Side-chain replacements in a minibinder against an OmpH family protein

The target is an OmpH family outer membrane protein from a Saprospiraceae bacterium.

Target sequence: MKHLFMVFFLFFIGFTMNGQKNITFINQQVENLEIQLVKKGEHLKLTTLQLEELSKIFNEKFERVQTVLAKYSVKSEVSKEMTKIEDEFTPKVESILTFNQRLALHNERKKPVKSSLE

Starting binder sequence: NSSESSSDKVWRILSRLQILAYIAKQNGGKNISPHLEELIADLEEALKKNGVTPEEIKKFLEKFLQ

The two are predicted to dock like this:
């Protein structure tokens, strides 16, 4: 009983640690989104609840990309599947944001390419 | 989605590049390198078509791919 519980517990810890390898990258993706939002004002920064929900969404997106790369090797097939993922997850992200946050994000992304690089 | 602005195209390429570059760093890069090389070339071409100089592209890529 104790030994079976220990084996199960060690398996659970190992699984959790693998999932956590991507946490820094996921946090960086959420932070990059926040940087775009706050260019229009500090009041547009993400709330704690928004950060948590966006982290879940970005982690799901990331896992879907890994599945695509494990399944496909041809460039055109990977590109098609990436487009499907992007089209699926953009509305999910936007549904977490307020109207003013979405407006700020869309205005930031409408800038001419050259000014977007600044 | 079927009609994408030049700015939207650059943004899409950048988003893909971030994810694929990260996965490549985790796995040592060999299985994904051709996809990354093509995405970087596509990004450079898109930036040049939008009036971005080679120096500005280099500076941006150094910052973005860290």
């Amino acid at each position: 009983m104790k030994h079976l519980f220990m084996v199960f517990f060690l398996f659970f810890i190992g699984f959790t640690m693998n999932g956590q390898k991507n946490i820094t990258f996921i946090n960086q993706q959420v932070e990059n989104l926040e940087i775009q939002l706050v260019k229009k004002g500090e009041h547009l920064k993400l709330t704690t609840l928004q950060l948590e929900e966006l982290s879940k969404i970005f982690n799901e997106k990331f896992e879907r990309v890994q599945t695509v790369l494990a399944k496909y090797s041809v460039k055109s097939e990977v590109s098609k599947e990436m487009t499907k993922i992007e089209d699926e997850f953009t509305p999910k992200v936007e549904s977490i944001l307020t109207f003013n946050q979405r407006l700020a994000l869309h205005n930031e992304r409408k800038k001419p390419v050259k000014s977007s690089l600044e | 989605n079927s009609s994408e602005s030049s700015s939207d195209k650059v943004w899409r390429i950048l988003s893909r590049l971030q994810i694929l570059a990260y996965i490549a760093k985790q796995n040592g890069g060999k299985n994904i390198s051709p996809h990354l090389e093509e995405l970087i070339a596509d990004l450079e071409e898109a930036l040049k078509k939008n009036g971005v100089t080679p120096e500005e592209i280099k500076k941006f890529l150094e910052k973005f791919l860290q």

Every structure here is computed, and every statement about binding comes from a prediction of the interface rather than a measurement.

Step 1 makes the replacements Arg12Tyr and Glu56Met in the starting binder, the first parent, and the variant ranks far lower. It has no reliable modelled placement on the target. In the parent, Arg12 on helix 1 forms salt bridges with target Glu86 and Asp87, while Glu56 on helix 3 makes no consistent contact. Tyrosine has no positive charge to offer this acidic pair, a likely cause, although the two replacements are not separated.

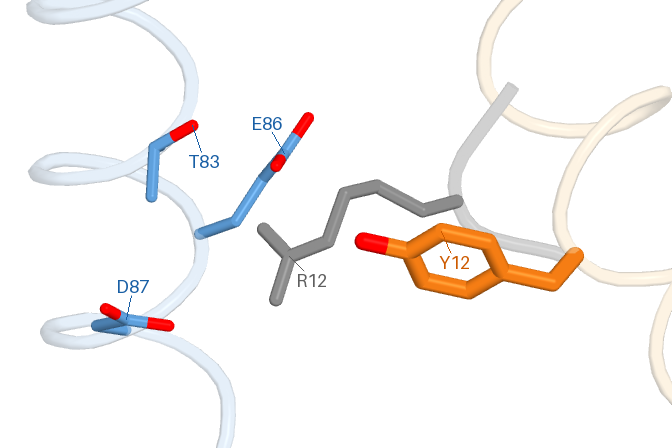
Arg12Tyr near target Glu86 and Asp87, overlaid on the parent's pose, with the old side chain gray, the new one orange and target residues blue. Throughout, dashed lines are the polar contacts of just the one model drawn; a bond that most other predictions lack is treated as absent in the text.

Step 2 combines His35Leu with Val52Phe, and the modelled interaction gets stronger. On helix 2, leucine keeps histidine's contacts with target Lys75 and Val78. In the loop after that helix, valine touches only target Leu117, whereas phenylalanine covers Val113, Lys114 and Leu117. The binder shifts, and its Trp11 also reaches Leu117. Broader nonpolar contact plausibly helps, but the credit belongs to the pair. This variant becomes the parent.

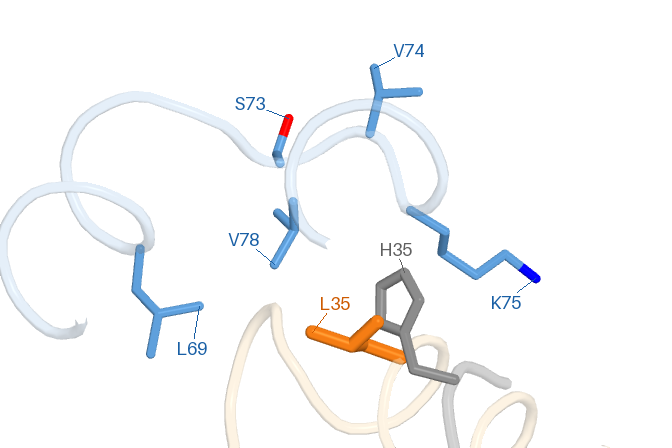
His35Leu beside target Leu69, Lys75 and Val78.

Step 3, Gln18Thr with Phe64Ile, is predicted to be neutral, so the parent stays. On helix 1, Gln18 lies against target Phe12, and the shorter threonine meets target Phe25 instead. On helix 3, Phe64 has no regular partner, and isoleucine only grazes target Phe9. Trading one aromatic neighbour for another seems to change little.

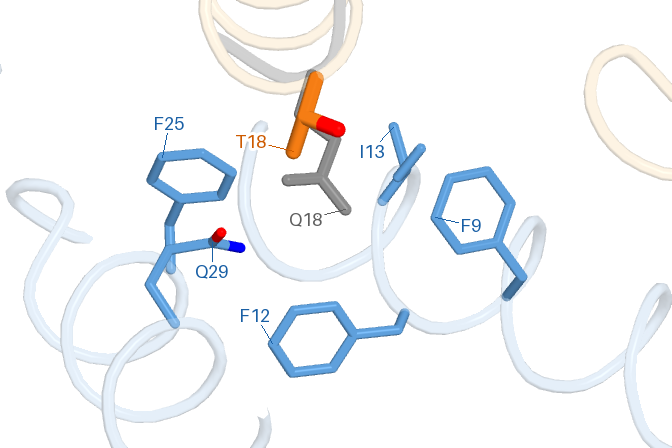
Gln18Thr among target Phe9, Phe12, Phe25 and Gln29.

Step 4 tries Asp8Glu and Glu38Asp, which score about level with the parent and are not kept. Both preserve charge while changing length. Asp38 on helix 2 retains the salt bridge to target Lys75, but Glu8 on helix 1 loses the one Asp8 makes with target Arg109. Elsewhere, binder Ile32 gains contact with target Leu69, and binder Arg16 stops packing against target Glu86. The long, flexible lysine apparently accommodates either acid.

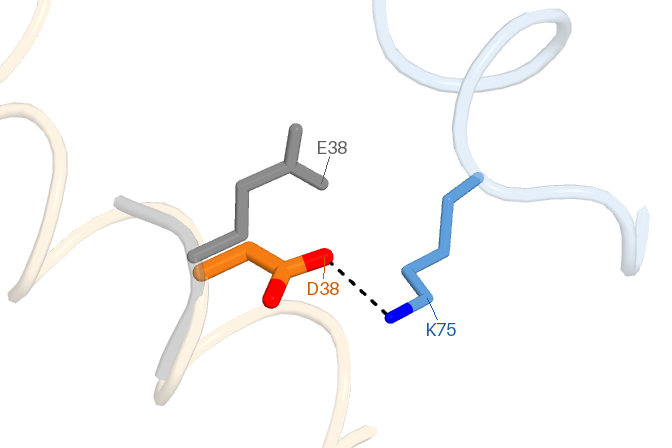
Glu38Asp next to target Lys75.

Step 5 pairs Asp8Glu with Tyr22Phe, and the ranking hardly moves, leaving the parent in place. Glu8 gives up the salt bridge and only brushes target Arg109 and Lys110. Without tyrosine's hydroxyl, Phe22 on helix 1 cannot hydrogen-bond to the backbone of target Lys21, but its ring rests against target Lys21, Asn22, Phe25 and Phe62. The binder moves, bringing its Leu14 to target Leu117 and its Ile32 to target Leu69. Neither lost polar contact looks essential.

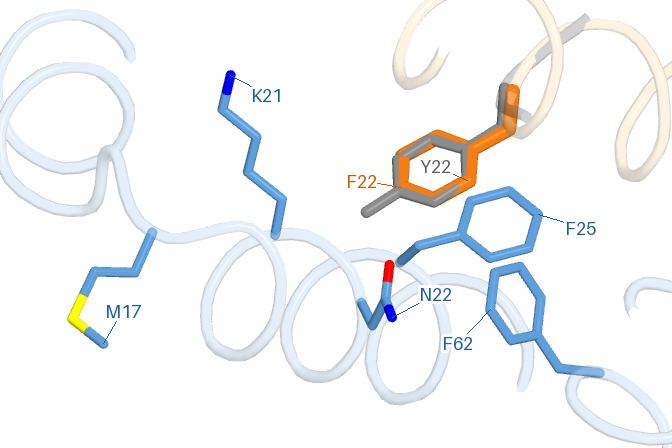
Tyr22Phe with target Lys21, Asn22, Phe25 and Phe62.

Step 6 introduces Tyr22His and Ala24Asn, both on helix 1, and the variant scores above the parent. In a shifted pose, histidine keeps a ring against target Phe25 and Phe62, packs against target Lys21, and exchanges tyrosine's backbone hydrogen bond for one to target Asn22. A small polar ring may suit this mix of aromatic and polar neighbours. Position 24 makes no lasting contact with either side chain, though an indirect contribution remains possible. Both replacements pass into the new parent.

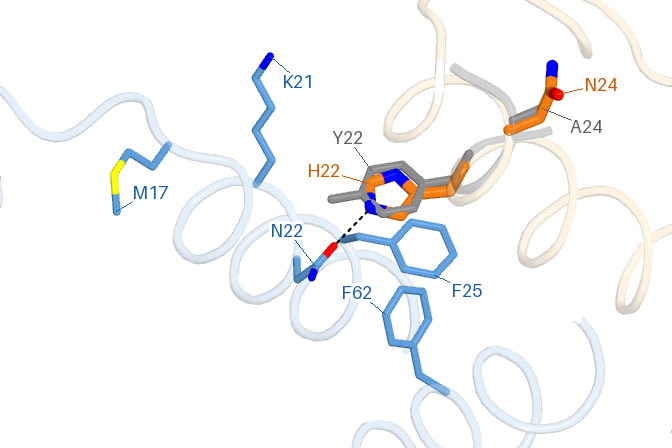
Tyr22His and Ala24Asn, with target Lys21, Asn22, Phe25 and Phe62.

Step 7, Gln18Leu with Leu20Met, is predicted to be strongly deleterious. No dependable pose emerges. In the parent, Gln18 skims target Phe25, Gln29 and Asn32, and Leu20 on helix 1 sits against target Leu69. Leucine at 18 cannot hydrogen-bond to the nearby amides, and flexible methionine at 20 may fit less snugly than branched leucine. Either could be responsible.

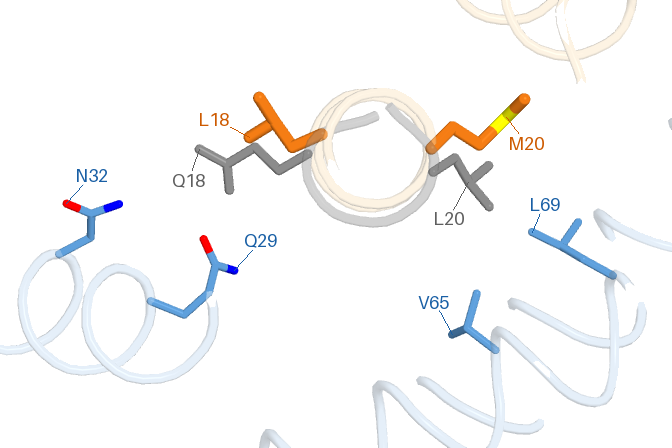
Gln18Leu and Leu20Met overlaid on the parent's pose, near target Gln29, Asn32, Val65 and Leu69.

Step 8 brings in Ile23Lys and Asn50Arg, and the variant scores far below the parent. Its position on the target is uncertain. The parent's Ile23 on helix 1 nestles among target Phe62, Val65, Gln66 and Leu69, and its Asn50 on helix 2 touches target Val113. Both replacements put positive charge against mostly nonpolar surface, where shedding water would probably be costly.

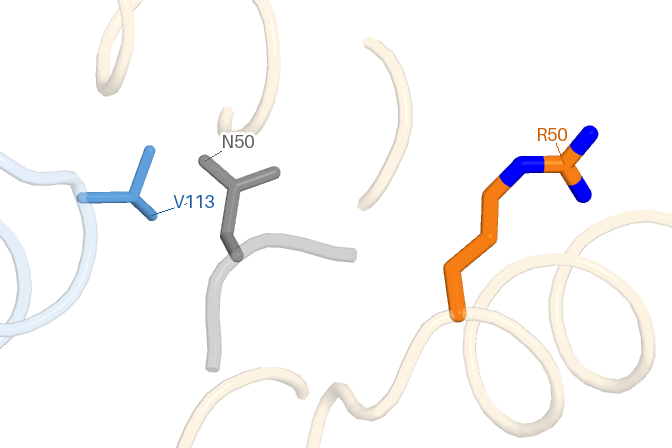
Asn50Arg overlaid on the parent's pose beside target Val113.

Step 9 makes the single replacement Ser7Met, and the modelled interaction gets much weaker. Ser7, near the start of helix 1, only lightly touches target Arg109 and Val113. Methionine settles against Val113, but binder Val10 loses its own contact there, and binder Gly51 loses a backbone hydrogen bond to target Lys114. The larger side chain seems to make its contact at the expense of others.

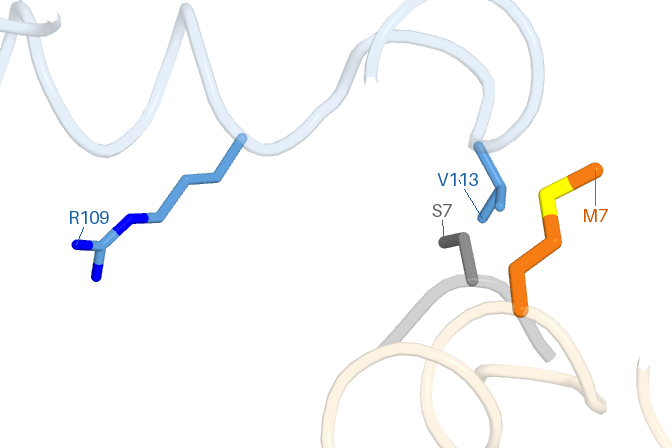
Ser7Met beside target Arg109 and Val113.

Step 10 tests Leu20Asn and Leu47Tyr, which rank far lower and yield no trustworthy pose. Asparagine puts a polar amide where Leu20 meets nonpolar target Leu69. Tyrosine adds bulk on helix 2, where Leu47 just reaches target Leu117. Both replacements of Leu20 so far accompany large drops, which suggests leucine matters, but each comes with a second change.

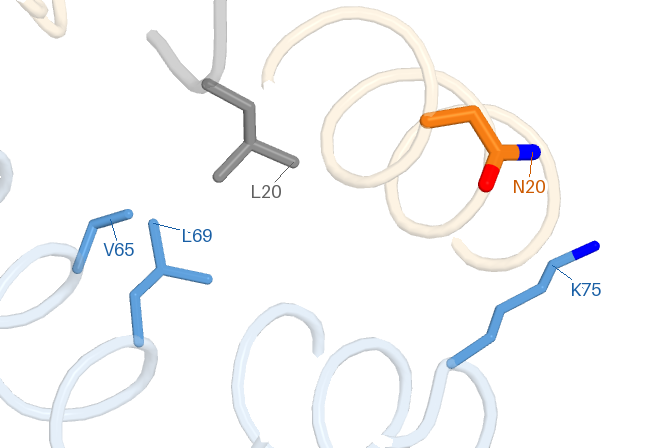
Leu20Asn overlaid on the parent's pose, with target Val65, Leu69 and Lys75.

Step 11 is Asn27Lys, and it scores below the parent. Neither side chain at this helix 1 position contacts the target consistently. The hydrogen bond from binder His22 to target Asn22 disappears, so the effect may be indirect, though the contacts do not show how lysine would cause it.

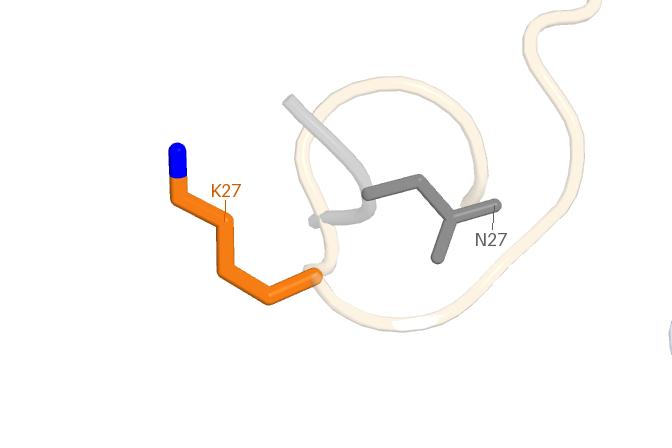
Asn27Lys, with no target residue close enough to draw.

Step 12, Asn31Phe, is predicted to be beneficial and gives the next parent. The position lies in the loop between helices 1 and 2, and neither asparagine nor phenylalanine holds a contact with the target. The gain belongs to this replacement alone, but the contacts leave it unexplained.

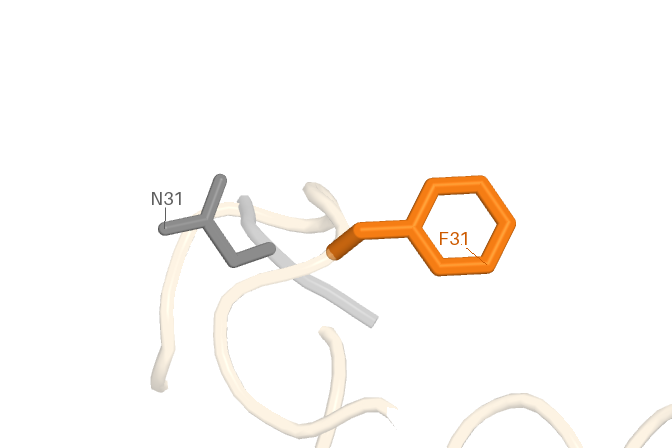
Asn31Phe, with the old binder overlaid on the new pose and no target residue near enough to draw.

Step 13 combines Ser7Met with Lys59Arg, and the modelled interaction gets far weaker. In this parent, Ser7 hydrogen-bonds to the backbone of target Arg109. Methionine exchanges that bond for packing on target Val113, while position 59 on helix 3 stays out of regular contact. As the binder shifts, its Trp11 leaves target Val113 and Leu117, and its Arg12 loses the salt bridge to target Asp87. New contacts from binder Ile23, Ile32 and Leu35 apparently do not compensate.

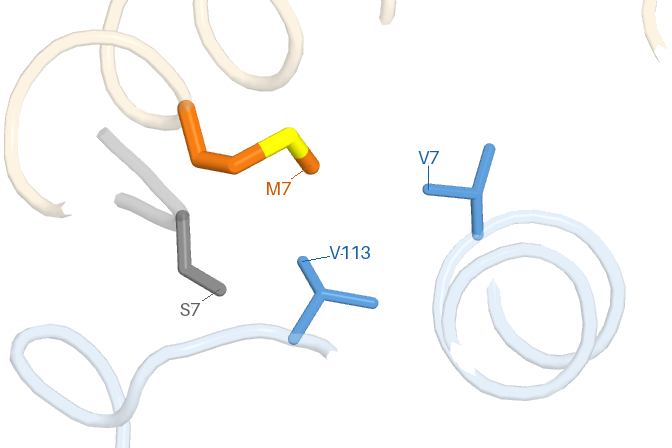
Ser7Met with target Val7 and Val113, the old binder overlaid on the new pose.

Step 14 applies Ser7Met alone to the same parent, and it ranks far lower, so the drop does not require Lys59Arg. Methionine lies against target Pro112 and Val113, and serine's hydrogen bond is gone. The pose changes, separating binder Trp11 from target Val113, Leu20 from target Met82, and Leu35 from target Ser73. Gains elsewhere, including a hydrogen bond from binder Arg16 to target Ser79, do not rescue it.

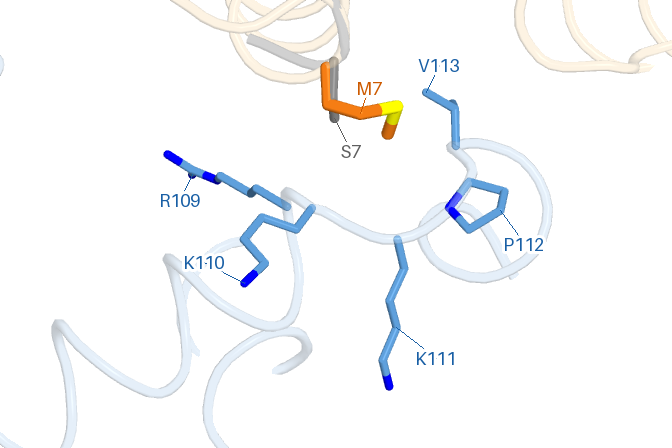
Ser7Met beside target Arg109, Pro112 and Val113.

Step 15 makes Phe52Leu, which is predicted to be deleterious. The parent's phenylalanine spans target Lys114 and Leu117, while leucine touches Val113 and Lys114 and misses Leu117. Binder Trp11 also loses Leu117, and binder Arg12 parts from target Glu86, despite added packing around target Val65 and Leu69. Nonpolar character alone seems insufficient here, and the ring's breadth may help seat neighbouring residues.

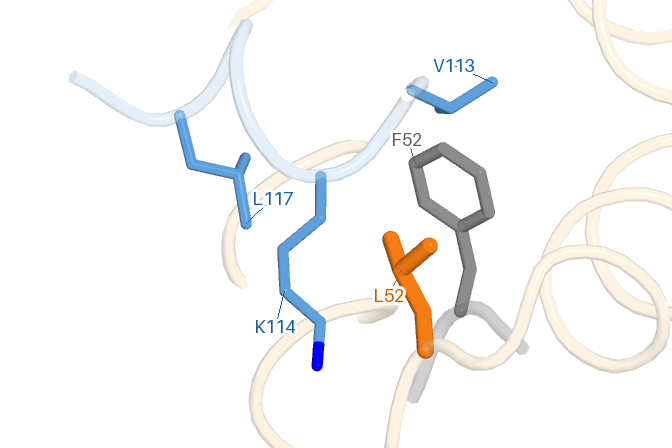
Phe52Leu with target Val113, Lys114 and Leu117, the old binder overlaid on the new pose.

Step 16 tries Ile23Arg and Phe64Val, and the pair scores far below the parent. No convincing complex is predicted. Arginine brings charge to the site where Ile23 meets target Phe62, Gln66 and Leu69, and valine removes the ring that now rests on target Asn32. Together with step 8, this suggests position 23 tolerates positive charge poorly, although neither step isolates it.

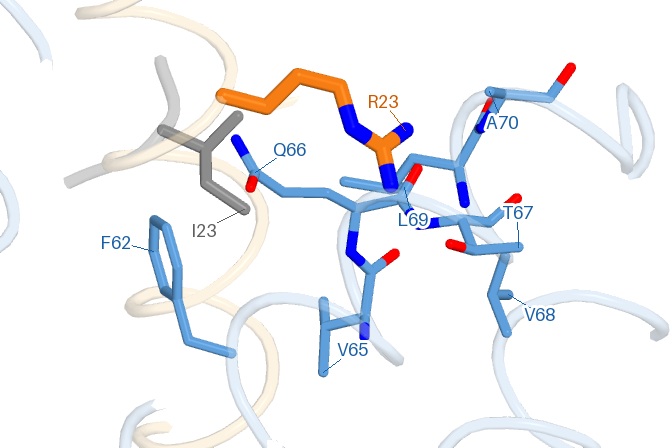
Ile23Arg overlaid on the parent's pose, among target Phe62, Val65, Gln66 and Leu69.

Step 17 joins Ser6Pro to Ser7Met, with a much weaker modelled interaction as the result. Neither serine nor proline at position 6 engages the target steadily. Met7 contacts target Pro112 in place of the hydrogen bond to Arg109, and the binder shifts, gaining contacts at target Leu69 and Val78 while its Trp11 loses Val113 and Leu117. Every Met7 variant separates binder Val10 or Trp11 from target Val113, which points to crowding.

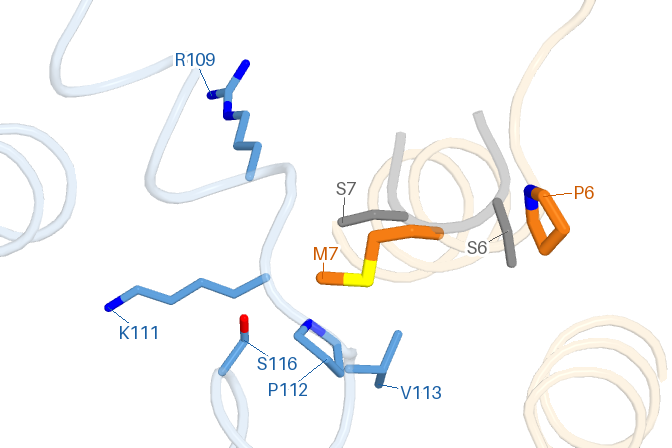
Ser6Pro and Ser7Met near target Arg109, Pro112 and Val113.

Step 18, Ser5Thr with Phe52Leu, ranks lower. Position 5, in the loop before helix 1, has no steady partner before or after. Leu52 repeats the pattern of step 15: it and binder Trp11 lose target Leu117, and binder Arg12 loses target Glu86. A new hydrogen bond from binder Gln26 to target Gln66 does not appear to offset this, and leucine is the likelier cause.

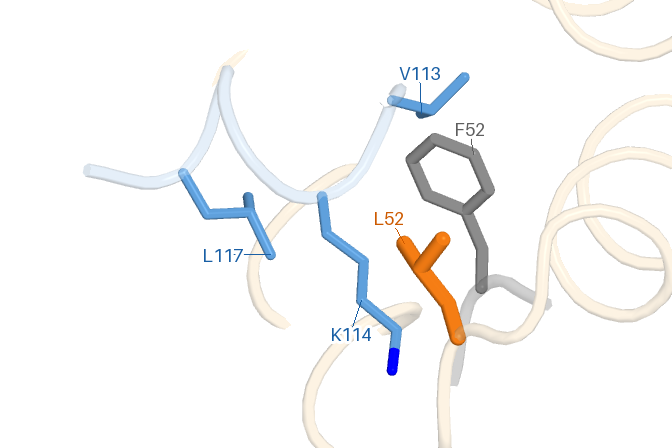
Phe52Leu beside target Val113, Lys114 and Leu117, with the old binder superimposed on the new pose.

The best design is the parent from step 12, carrying Tyr22His, Ala24Asn, Asn31Phe, His35Leu and Val52Phe. It ranks far above the starting binder, and its interface is predicted with confidence.

Final binder sequence: NSSESSSDKVWRILSRLQILAHINKQNGGKFISPLLEELIADLEEALKKNGFTPEEIKKFLEKFLQ

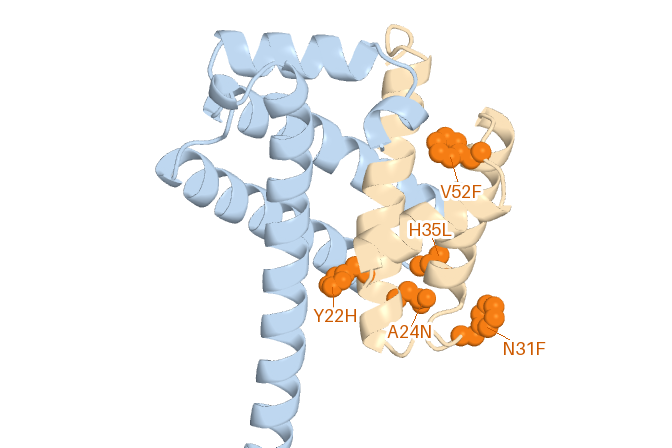
The final complex, with the target pale blue, the binder pale orange and side chains that differ from the start as orange spheres.

Against this target, the predictions favor a binder whose helix 1 carries most of the interface. Its Ile19, Leu20 and Ile23 supply nonpolar side chains for the surface formed by target Phe25, Phe62, Val65, Leu69 and Met82. At the edge of that surface, binder His22 offers both a ring and a hydrogen bond to target Asn22. Around target Val113, Lys114 and Leu117, the favored arrangement combines binder Val10, Trp11, Phe52 and Phe60 with a small serine at position 7.

The favored design also matches charges. Binder Arg12 and Arg16 face the acidic patch of target Glu86 and Asp87, while binder Asp42 pairs with target Lys75 and binder Glu56 with target Lys114. Binder Leu35 and Leu39 add packing around Lys75, and Phe31 is favored without a clear structural reason.

The clearest things to avoid in the binder are methionine at 7, leucine at 52 and lysine at 27. On the weaker evidence of paired replacements, the predictions also argue against removing the charge at 12, replacing Leu20, or placing a positive charge at 23.